# Mutational analysis of a minibinder against an ACB domain-containing protein

## The target, the starting design and the site

The target is an ACB domain-containing protein from *Spiruromorpha*; the sequence shown may be one domain of it. Domains of this family are best known for binding acyl-CoA esters.

Target sequence: MNFDIAAEEMRRLDGEPNENEKLQLYGLYKQAIHGDIPSIEDYPKPSDNNQWNLRKYNAWIRNKGKDRQQCEEEYVQIAEEMIKKYGRKIIRCKWNSEVWTVDY

The binder is a 91-residue helical minibinder.

Starting design: SELREELERLVREAQRLRREIRRARDPNPYVRELISVARRIEEVAERLEEQGDEEDEEEAEEAKRYYEFLINYIRQQAPDVDPDVIELLNQ

The predicted pose of the binder on its target:
Amino acid sequence: MNFDIAAEEMRRLDGEPNENEKLQLYGLYKQAIHGDIPSIEDYPKPSDNNQWNLRKYNAWIRNKGKDRQQCEEEYVQIAEEMIKKYGRKIIRCKWNSEVWTVDY
Amino acid sequence: SELREELERLVREAQRLRREIRRARDPNPYVRELISVARRIEEVAERLEEQGDEEDEEEAEEAKRYYEFLINYIRQQAPDVDPDVIELLNQ
């Protein structure tokens, strides 16, 4: 399974990952796609009143310095675990062929 | 028909929004838009079904399956989307 497929599969789980699982995937995904989190001047730390955004901010920081390949490999590893834990929910119609043709 | 044309426009918009969601630094506005589009697709599907001819009923069934796909897709926007945006589906 490659990274692009893994990212799509995380949007088709048959259960909802817990908050820690979501944040782990989020931080790796942000680092893979956007690289290091921008400086605090360009991307200010969210306030304490915004706990979810603060947790996402910290999840991205935890992956700072990892290159794209490392992030993608770690993401795919976790994605395989999520599929085993929650399963996939596959709904097919004529307009979603790009997401339904992947079997493992 | 006008309903099928509207459905085609809504599907294209949904596909565009899904691409934006994947690339955006902040996907939350696009997810809000996608929820609105999905609800409109369901509305159009119901109207197609009410018109009652065989082609419209087939299109309505495809649109209902696409609606279910979009709703599930939106619920599973881990890791990208705030939980409060996902809760909009429950309204």

All structures and rankings here are computed by a structure prediction model, not measured, so whether any design really binds is unknown. Each mutant is compared with the current lead and replaces it only by ranking higher.

In the starting model, three binder segments meet the target. Helix 1 places Leu7 and Val11 on target Trp95, and its Arg22 forms salt bridges with target Asp4 and Glu8. Helix 3 covers the target's C-terminal stretch: Glu59 pairs with Lys94, Glu62 and Tyr66 lie over Cys93 and Trp95, and Phe69 meets Ile91 and Asn96. The loop after helix 3 reaches target Arg11 through Gln76, Gln77 and Asp80. The site is thus mixed, with exposed aromatic and aliphatic surface set among many basic residues and a few acids.

## Y66E and D80Q

The first mutant changes helix 3 with Y66E and the following loop with D80Q. It ranks far lower than the current lead, and the model no longer places the binder with confidence. In the lead, Tyr66 covers target Cys93 and Trp95, while Asp80 forms a salt bridge with target Arg11. Glutamate puts charge against a largely nonpolar patch, and glutamine cannot form a salt bridge; either loss may contribute, and the pair does not separate them.

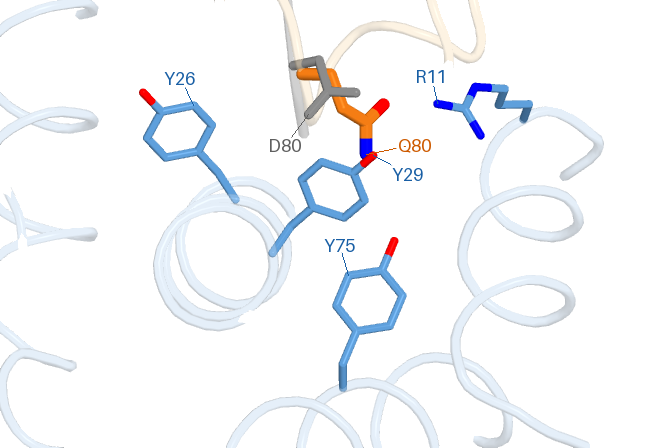
Close-up of D80Q near target Arg11, Tyr26, Tyr29 and Tyr75, with the old side chain in gray, the new one in orange and the target's residues in blue. Throughout, dashed lines are the polar contacts of just the one model drawn; some don't hold up in repeat predictions, and the text doesn't count them.

## E62R and Y73F

Both mutations, E62R and Y73F, fall in helix 3. Again the mutant ranks far lower, without a reliable placement. Glu62 lies over target Cys93, Lys94 and Trp95, and its side chain hydrogen-bonds to the backbone of Lys94; Tyr73 rests on target Arg11. Arginine at 62 brings positive charge close to Lys94, a likely source of repulsion. The part played by losing the tyrosine hydroxyl is unclear.

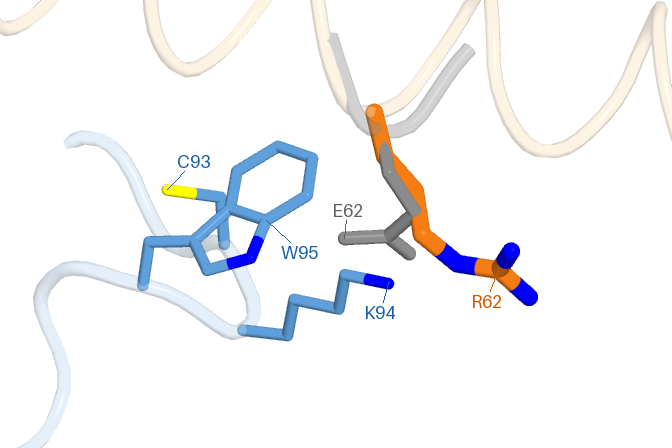
Close-up of E62R with target Cys93, Lys94 and Trp95.

## N72Y and D82S

Here N72Y alters the end of helix 3 and D82S the loop beyond it. This mutant also ranks far lower than the current lead, and its pose is lost. Asn72 sits against target Lys89, whereas Asp82 has only slight contact with target Trp52, Asn53 and Lys56. The bulk of tyrosine may be hard to fit at 72, but these contacts do not explain so large a drop.

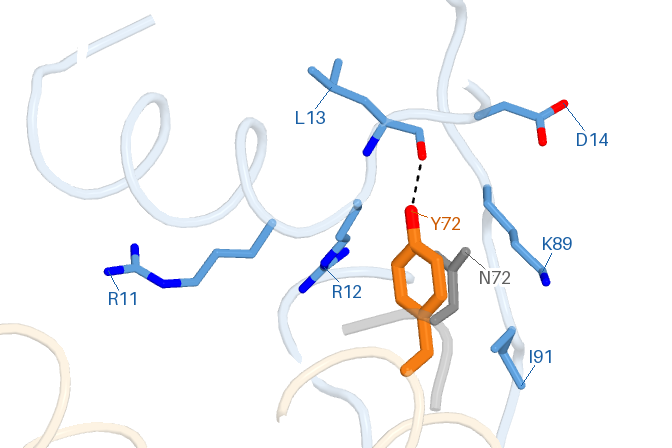
Close-up of N72Y with target Arg11, Arg12, Leu13, Asp14, Lys89 and Ile91.

## R25L and R65L

Two arginines become leucine: R25L in the loop after helix 1 and R65L in helix 3. The mutant ranks level with the current lead, which stays in place. Residue 25 keeps its backbone hydrogen bond to target Lys30, and the leucine adds contact with His34, Tyr43 and Trp60. At 65, the side-chain hydrogen bond to the backbone of target Arg92 gives way to packing against Ile91 and Cys93. Nonpolar contact probably offsets the lost polar one.

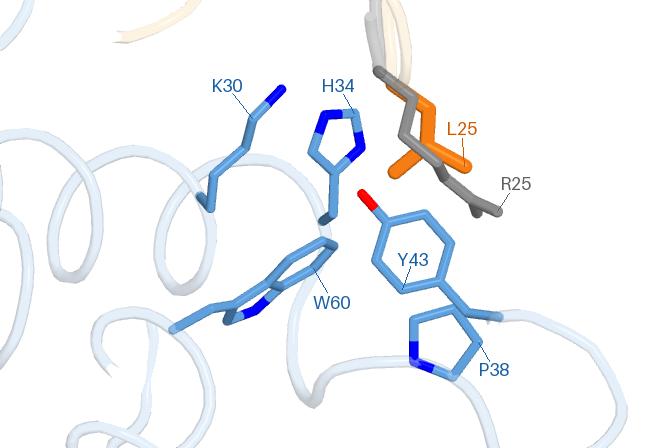
Close-up of R25L with target Lys30, His34, Pro38, Tyr43 and Trp60.

## E8R and E59L

E8R lies in helix 1 and E59L in helix 3. Together they rank lower than the current lead. Binder Glu8 only grazes target Trp95, and arginine there finds no steady partner. Glu59 does more, pairing with target Lys94 while resting on Trp95; leucine keeps the second contact but not the first. The missing salt bridge is the likelier cause, though E8R is not tested apart from it.

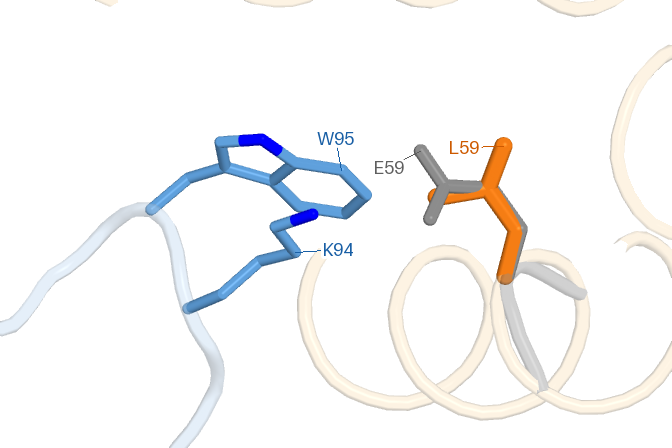
Close-up of E59L with target Lys94 and Trp95, the old binder laid onto the new pose.

## E62H and Q76E

This mutant joins E62H in helix 3 to Q76E in the next loop. It ranks far lower, and no dependable pose remains. Histidine removes the acid beside target Lys94. Gln76 touches target Arg11 and hydrogen-bonds through its side chain to the backbone of Gly15, an arrangement that glutamate may not reproduce. Which mutation does the greater damage cannot be told.

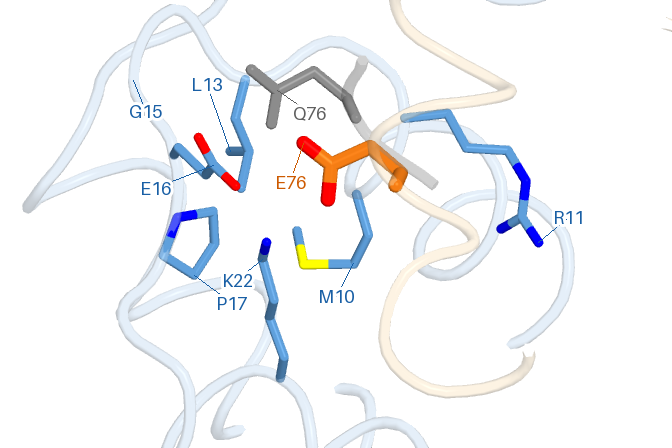
Close-up of Q76E with target Met10, Arg11, Leu13, Gly15, Glu16, Pro17 and Lys22.

## R25I and D80E

R25I and D80E change one loop residue each, on either side of the long helical hairpin. The mutant ranks about level with the current lead. Isoleucine retains the backbone hydrogen bond to target Lys30 and packs on His34 and Tyr43. Glutamate retains the salt bridge with target Arg11, touches Tyr26 and gains a backbone hydrogen bond to Lys56. Keeping the acid at 80 plausibly explains the small effect there.

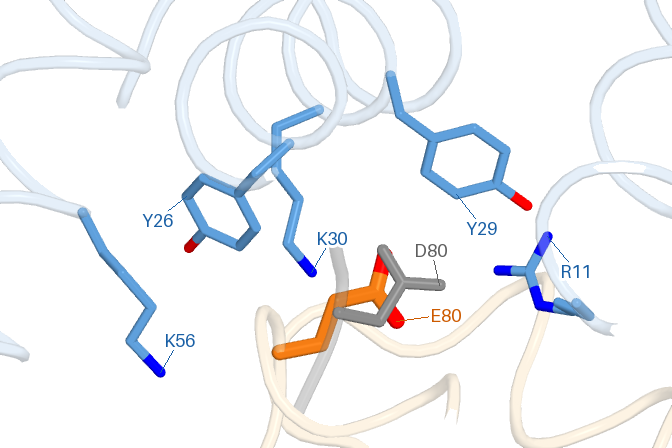
Close-up of D80E with target Arg11, Tyr26, Tyr29, Lys30 and Lys56.

## N72D and Y73W

Neighboring residues near the end of helix 3 change in N72D and Y73W. This mutant ranks far higher and becomes the current lead, so both mutations are carried forward. Asp72 still packs on target Lys89 and now forms a salt bridge with it. Trp73 stays against target Arg11 and adds a hydrogen bond to target Glu8. Opposite charge at 72 and a larger aromatic ring at 73 both suit their surroundings, but the gain belongs to the pair.

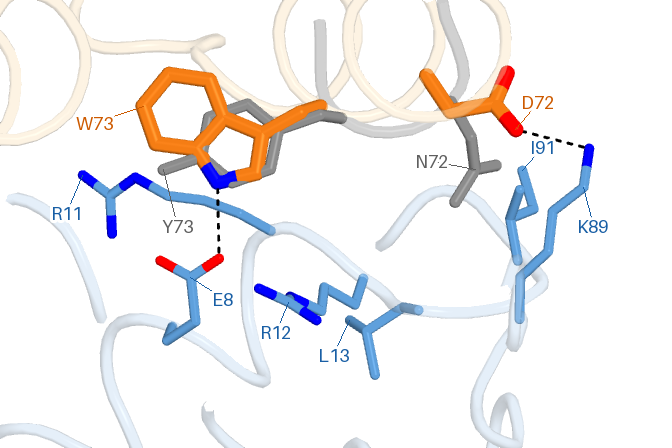
Close-up of N72D and Y73W with target Glu8, Arg11, Arg12, Leu13, Lys89 and Ile91.

## R23W and W73I

R23W is in helix 1, and W73I replaces the newly introduced tryptophan. Far below the current lead in rank, the mutant has no trustworthy pose. Arg23 has only marginal contact with target Ile33 and His34. Trp73, in contrast, holds target Arg11 and Glu8, and isoleucine offers neither an aromatic ring nor a side-chain hydrogen bond. That loss is a reasonable suspect, but R23W is not excluded.

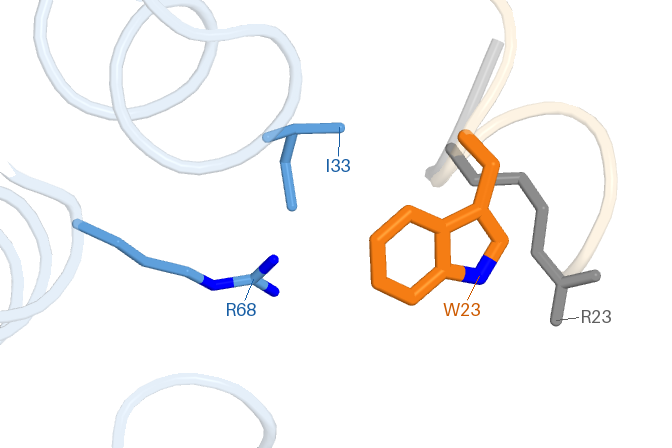
Close-up of R23W with target Ile33 and Arg68.

## E62L and E68M

Two helix 3 acids are replaced, by E62L and E68M. The mutant ranks lower than the current lead, though its pose survives. Leu62 still packs on target Lys94 and Trp95 but loses Cys93 and the hydrogen bond to the backbone of Lys94. Residue 68 grazes target Ile91 before and after. The fall therefore more likely reflects the lost polar contact at 62.

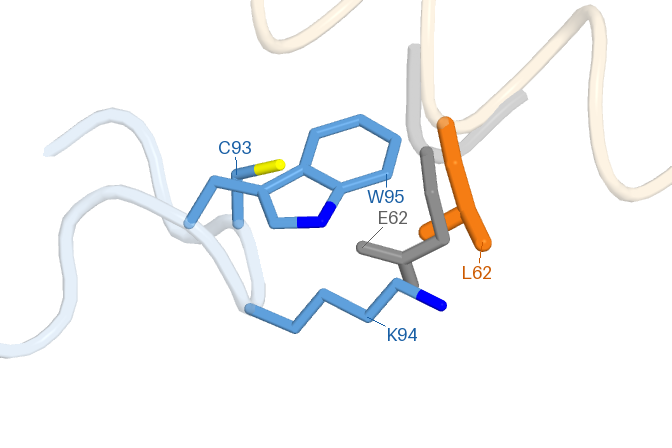
Close-up of E62L with target Cys93, Lys94 and Trp95.

## V11F and Y66L

V11F enlarges a helix 1 side chain, while Y66L trims one in helix 3. The result ranks lower than the current lead. Both new residues keep their predecessors' partners: target Trp95 for 11, Cys93 and Trp95 for 66. Nearby, Gln15 loses its hydrogen bond to the backbone of Trp95. Leucine lacks the aromatic ring of tyrosine, which may matter beside tryptophan, but the contacts give no firm answer.

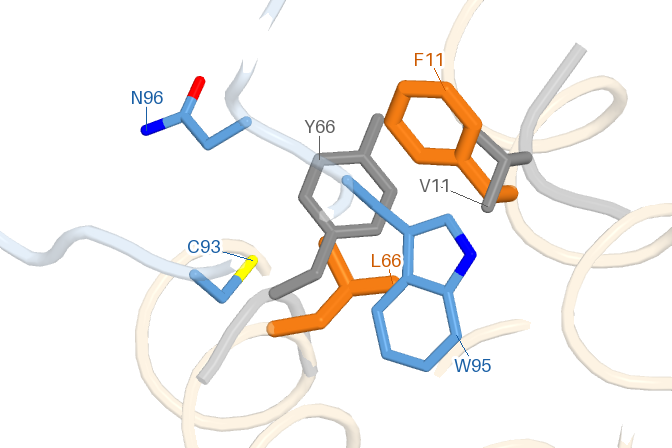
Close-up of V11F and Y66L with target Cys93, Trp95 and Asn96.

## Y66E and D82H

Y66E returns, now alongside D82H in the loop. The mutant ranks far lower than the current lead, and the predicted placement collapses. Tyr66 again gives up its position over target Cys93 and Trp95; Asp82 has only faint contact with target Asn53 and Lys56. Charge against the nonpolar patch remains a plausible reason, since Y66E is common to two such collapses, each with a different partner.

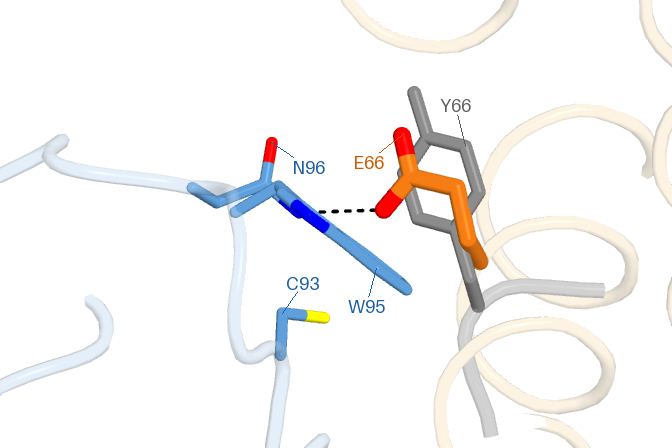
Close-up of Y66E with target Cys93, Trp95 and Asn96.

## R23Y and E62D

R23Y changes helix 1 and E62D shortens an acid in helix 3. In rank, this mutant is about equal to the current lead. Tyr23 packs on target Ile33, where arginine had little contact. Asp62 stays on Cys93 and Trp95 but loses Lys94, including the hydrogen bond to its backbone. Retaining negative charge near that lysine may limit the cost, or the gain at 23 may cover it.

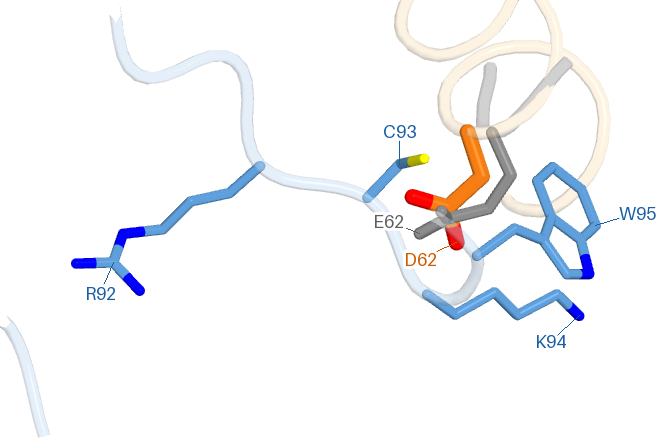
Close-up of E62D with target Arg92, Cys93, Lys94 and Trp95.

## L7A and F69H

L7A reduces a helix 1 side chain, and F69H makes a helix 3 ring more polar. The mutant ranks lower than the current lead. Ala7 still touches target Trp95, with less surface to offer. His69 keeps Asn96 but loses target Arg12 and Ile91. Less nonpolar contact is the probable reason, with the two contributions unresolved.

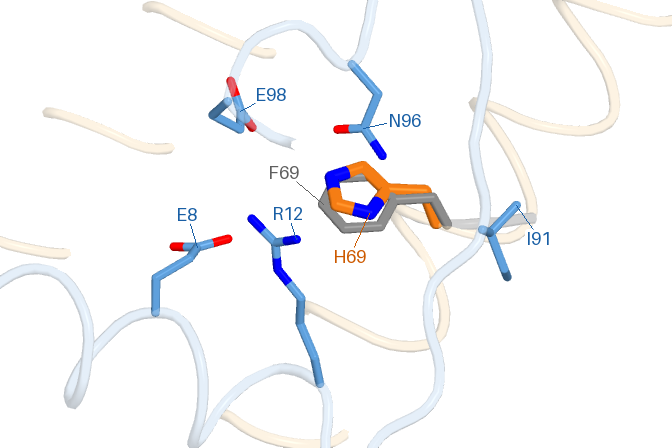
Close-up of F69H with target Glu8, Arg12, Ile91, Asn96 and Glu98.

## R65K and D80E

Charge is conserved in both R65K and D80E. The mutant ranks level with the current lead. Lys65 packs on target Cys93 instead of hydrogen-bonding to the backbone of Arg92. In this lead Asp80 pairs with target Lys30; Glu80 loses that salt bridge, stays on Tyr26 and gains a backbone hydrogen bond to Lys56. The exchanges appear to balance.

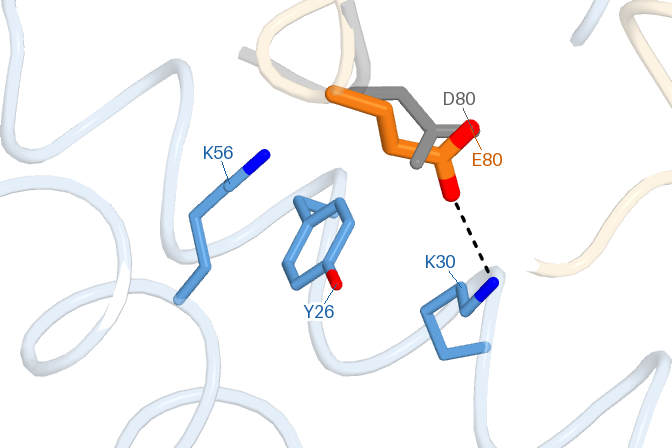
Close-up of D80E with target Tyr26, Lys30 and Lys56.

## D72H and V81G

D72H revisits the end of helix 3, and V81G alters the loop. The mutant ranks higher and becomes the current lead, carrying both mutations forward. His72 gives up the salt bridge with target Lys89 but still packs on it, adds Arg12 and hydrogen-bonds through its side chain to the backbone of Leu13. Gly81 makes a backbone hydrogen bond to target Trp52, where valine had no steady contact. These added contacts may outweigh the lost charge pair, but the mutations are not separated.

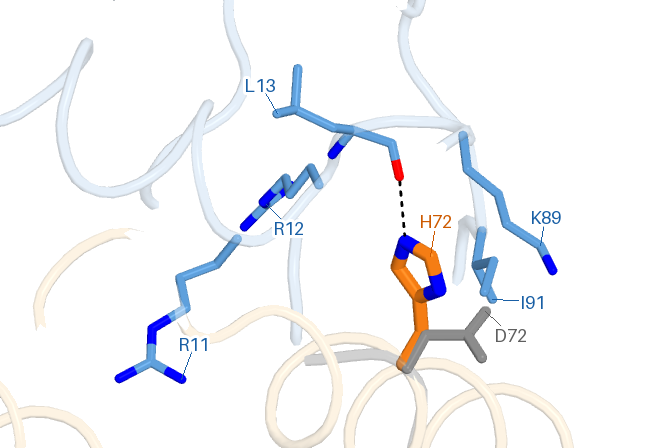
Close-up of D72H with target Arg11, Arg12, Leu13, Lys89 and Ile91.

## R25I and Q76M

R25I reappears with Q76M. The mutant ranks about level with the current lead, which is kept. Ile25 holds the backbone hydrogen bond to target Lys30 and packs on His34 and Tyr43. Met76 loses the hydrogen bonds of glutamine to Arg11, Leu13 and Gly15 but packs on all three and on Glu16. Nonpolar contact seems to compensate for polar contact here.

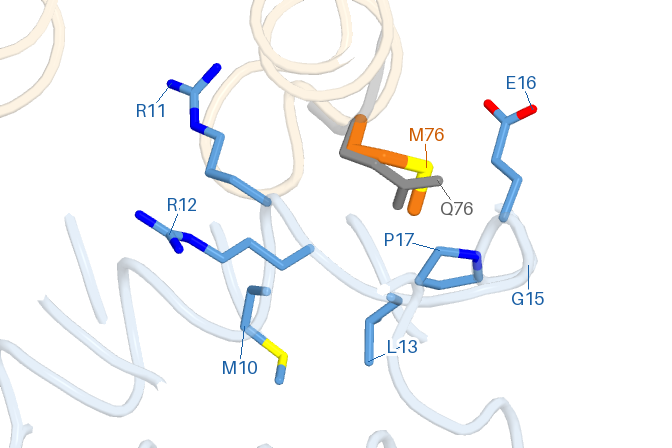
Close-up of Q76M with target Met10, Arg11, Arg12, Leu13, Gly15, Glu16 and Pro17.

## The final design

The best design carries N72H, Y73W and V81G, and ranks far higher than the starting design, with a confidently predicted interface.

Final design: SELREELERLVREAQRLRREIRRARDPNPYVRELISVARRIEEVAERLEEQGDEEDEEEAEEAKRYYEFLIHWIRQQAPDGDPDVIELLNQ

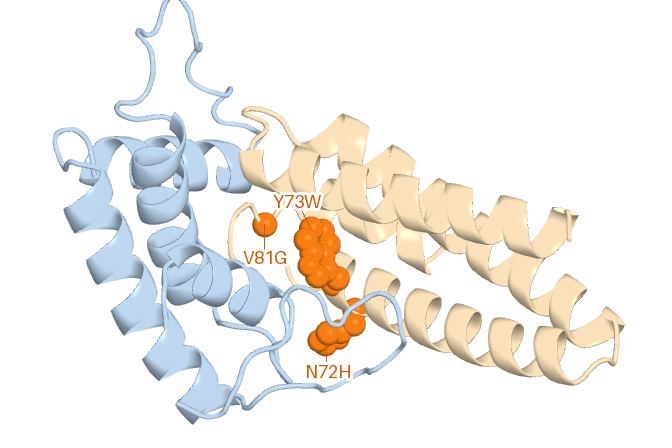
The whole final complex, with the target in pale blue, the binder in pale orange and the side chains that differ from the start as orange spheres.

## What this target wants from a binder

The predictions favor a nonpolar cluster around target Trp95, built from Leu7, Val11 and Tyr66. Position 66 calls for a large, preferably aromatic side chain and should not be glutamate. Phe69 extends this surface to Ile91 and Arg12, and histidine appears less suitable there.

Beside Lys94, the predictions favor acids at 59 and 62. Aspartate is tolerated at 62, while leucine, histidine and arginine all accompany losses. At 73, tryptophan is the best choice seen, meeting both Arg11 and Glu8. Position 72 accepts aspartate or histidine in the improved designs, while tyrosine accompanies a collapse.

In the loop, an acid at 80 is the safe choice, and glycine at 81 accompanies a gain. Position 76 accepts glutamine or methionine, with glutamate doubtful. Positions 25 and 65 are permissive: the first holds Lys30 through its backbone, and the second tolerates leucine or lysine. Because every mutant pairs two mutations, these preferences are best treated as hypotheses for single-mutation tests.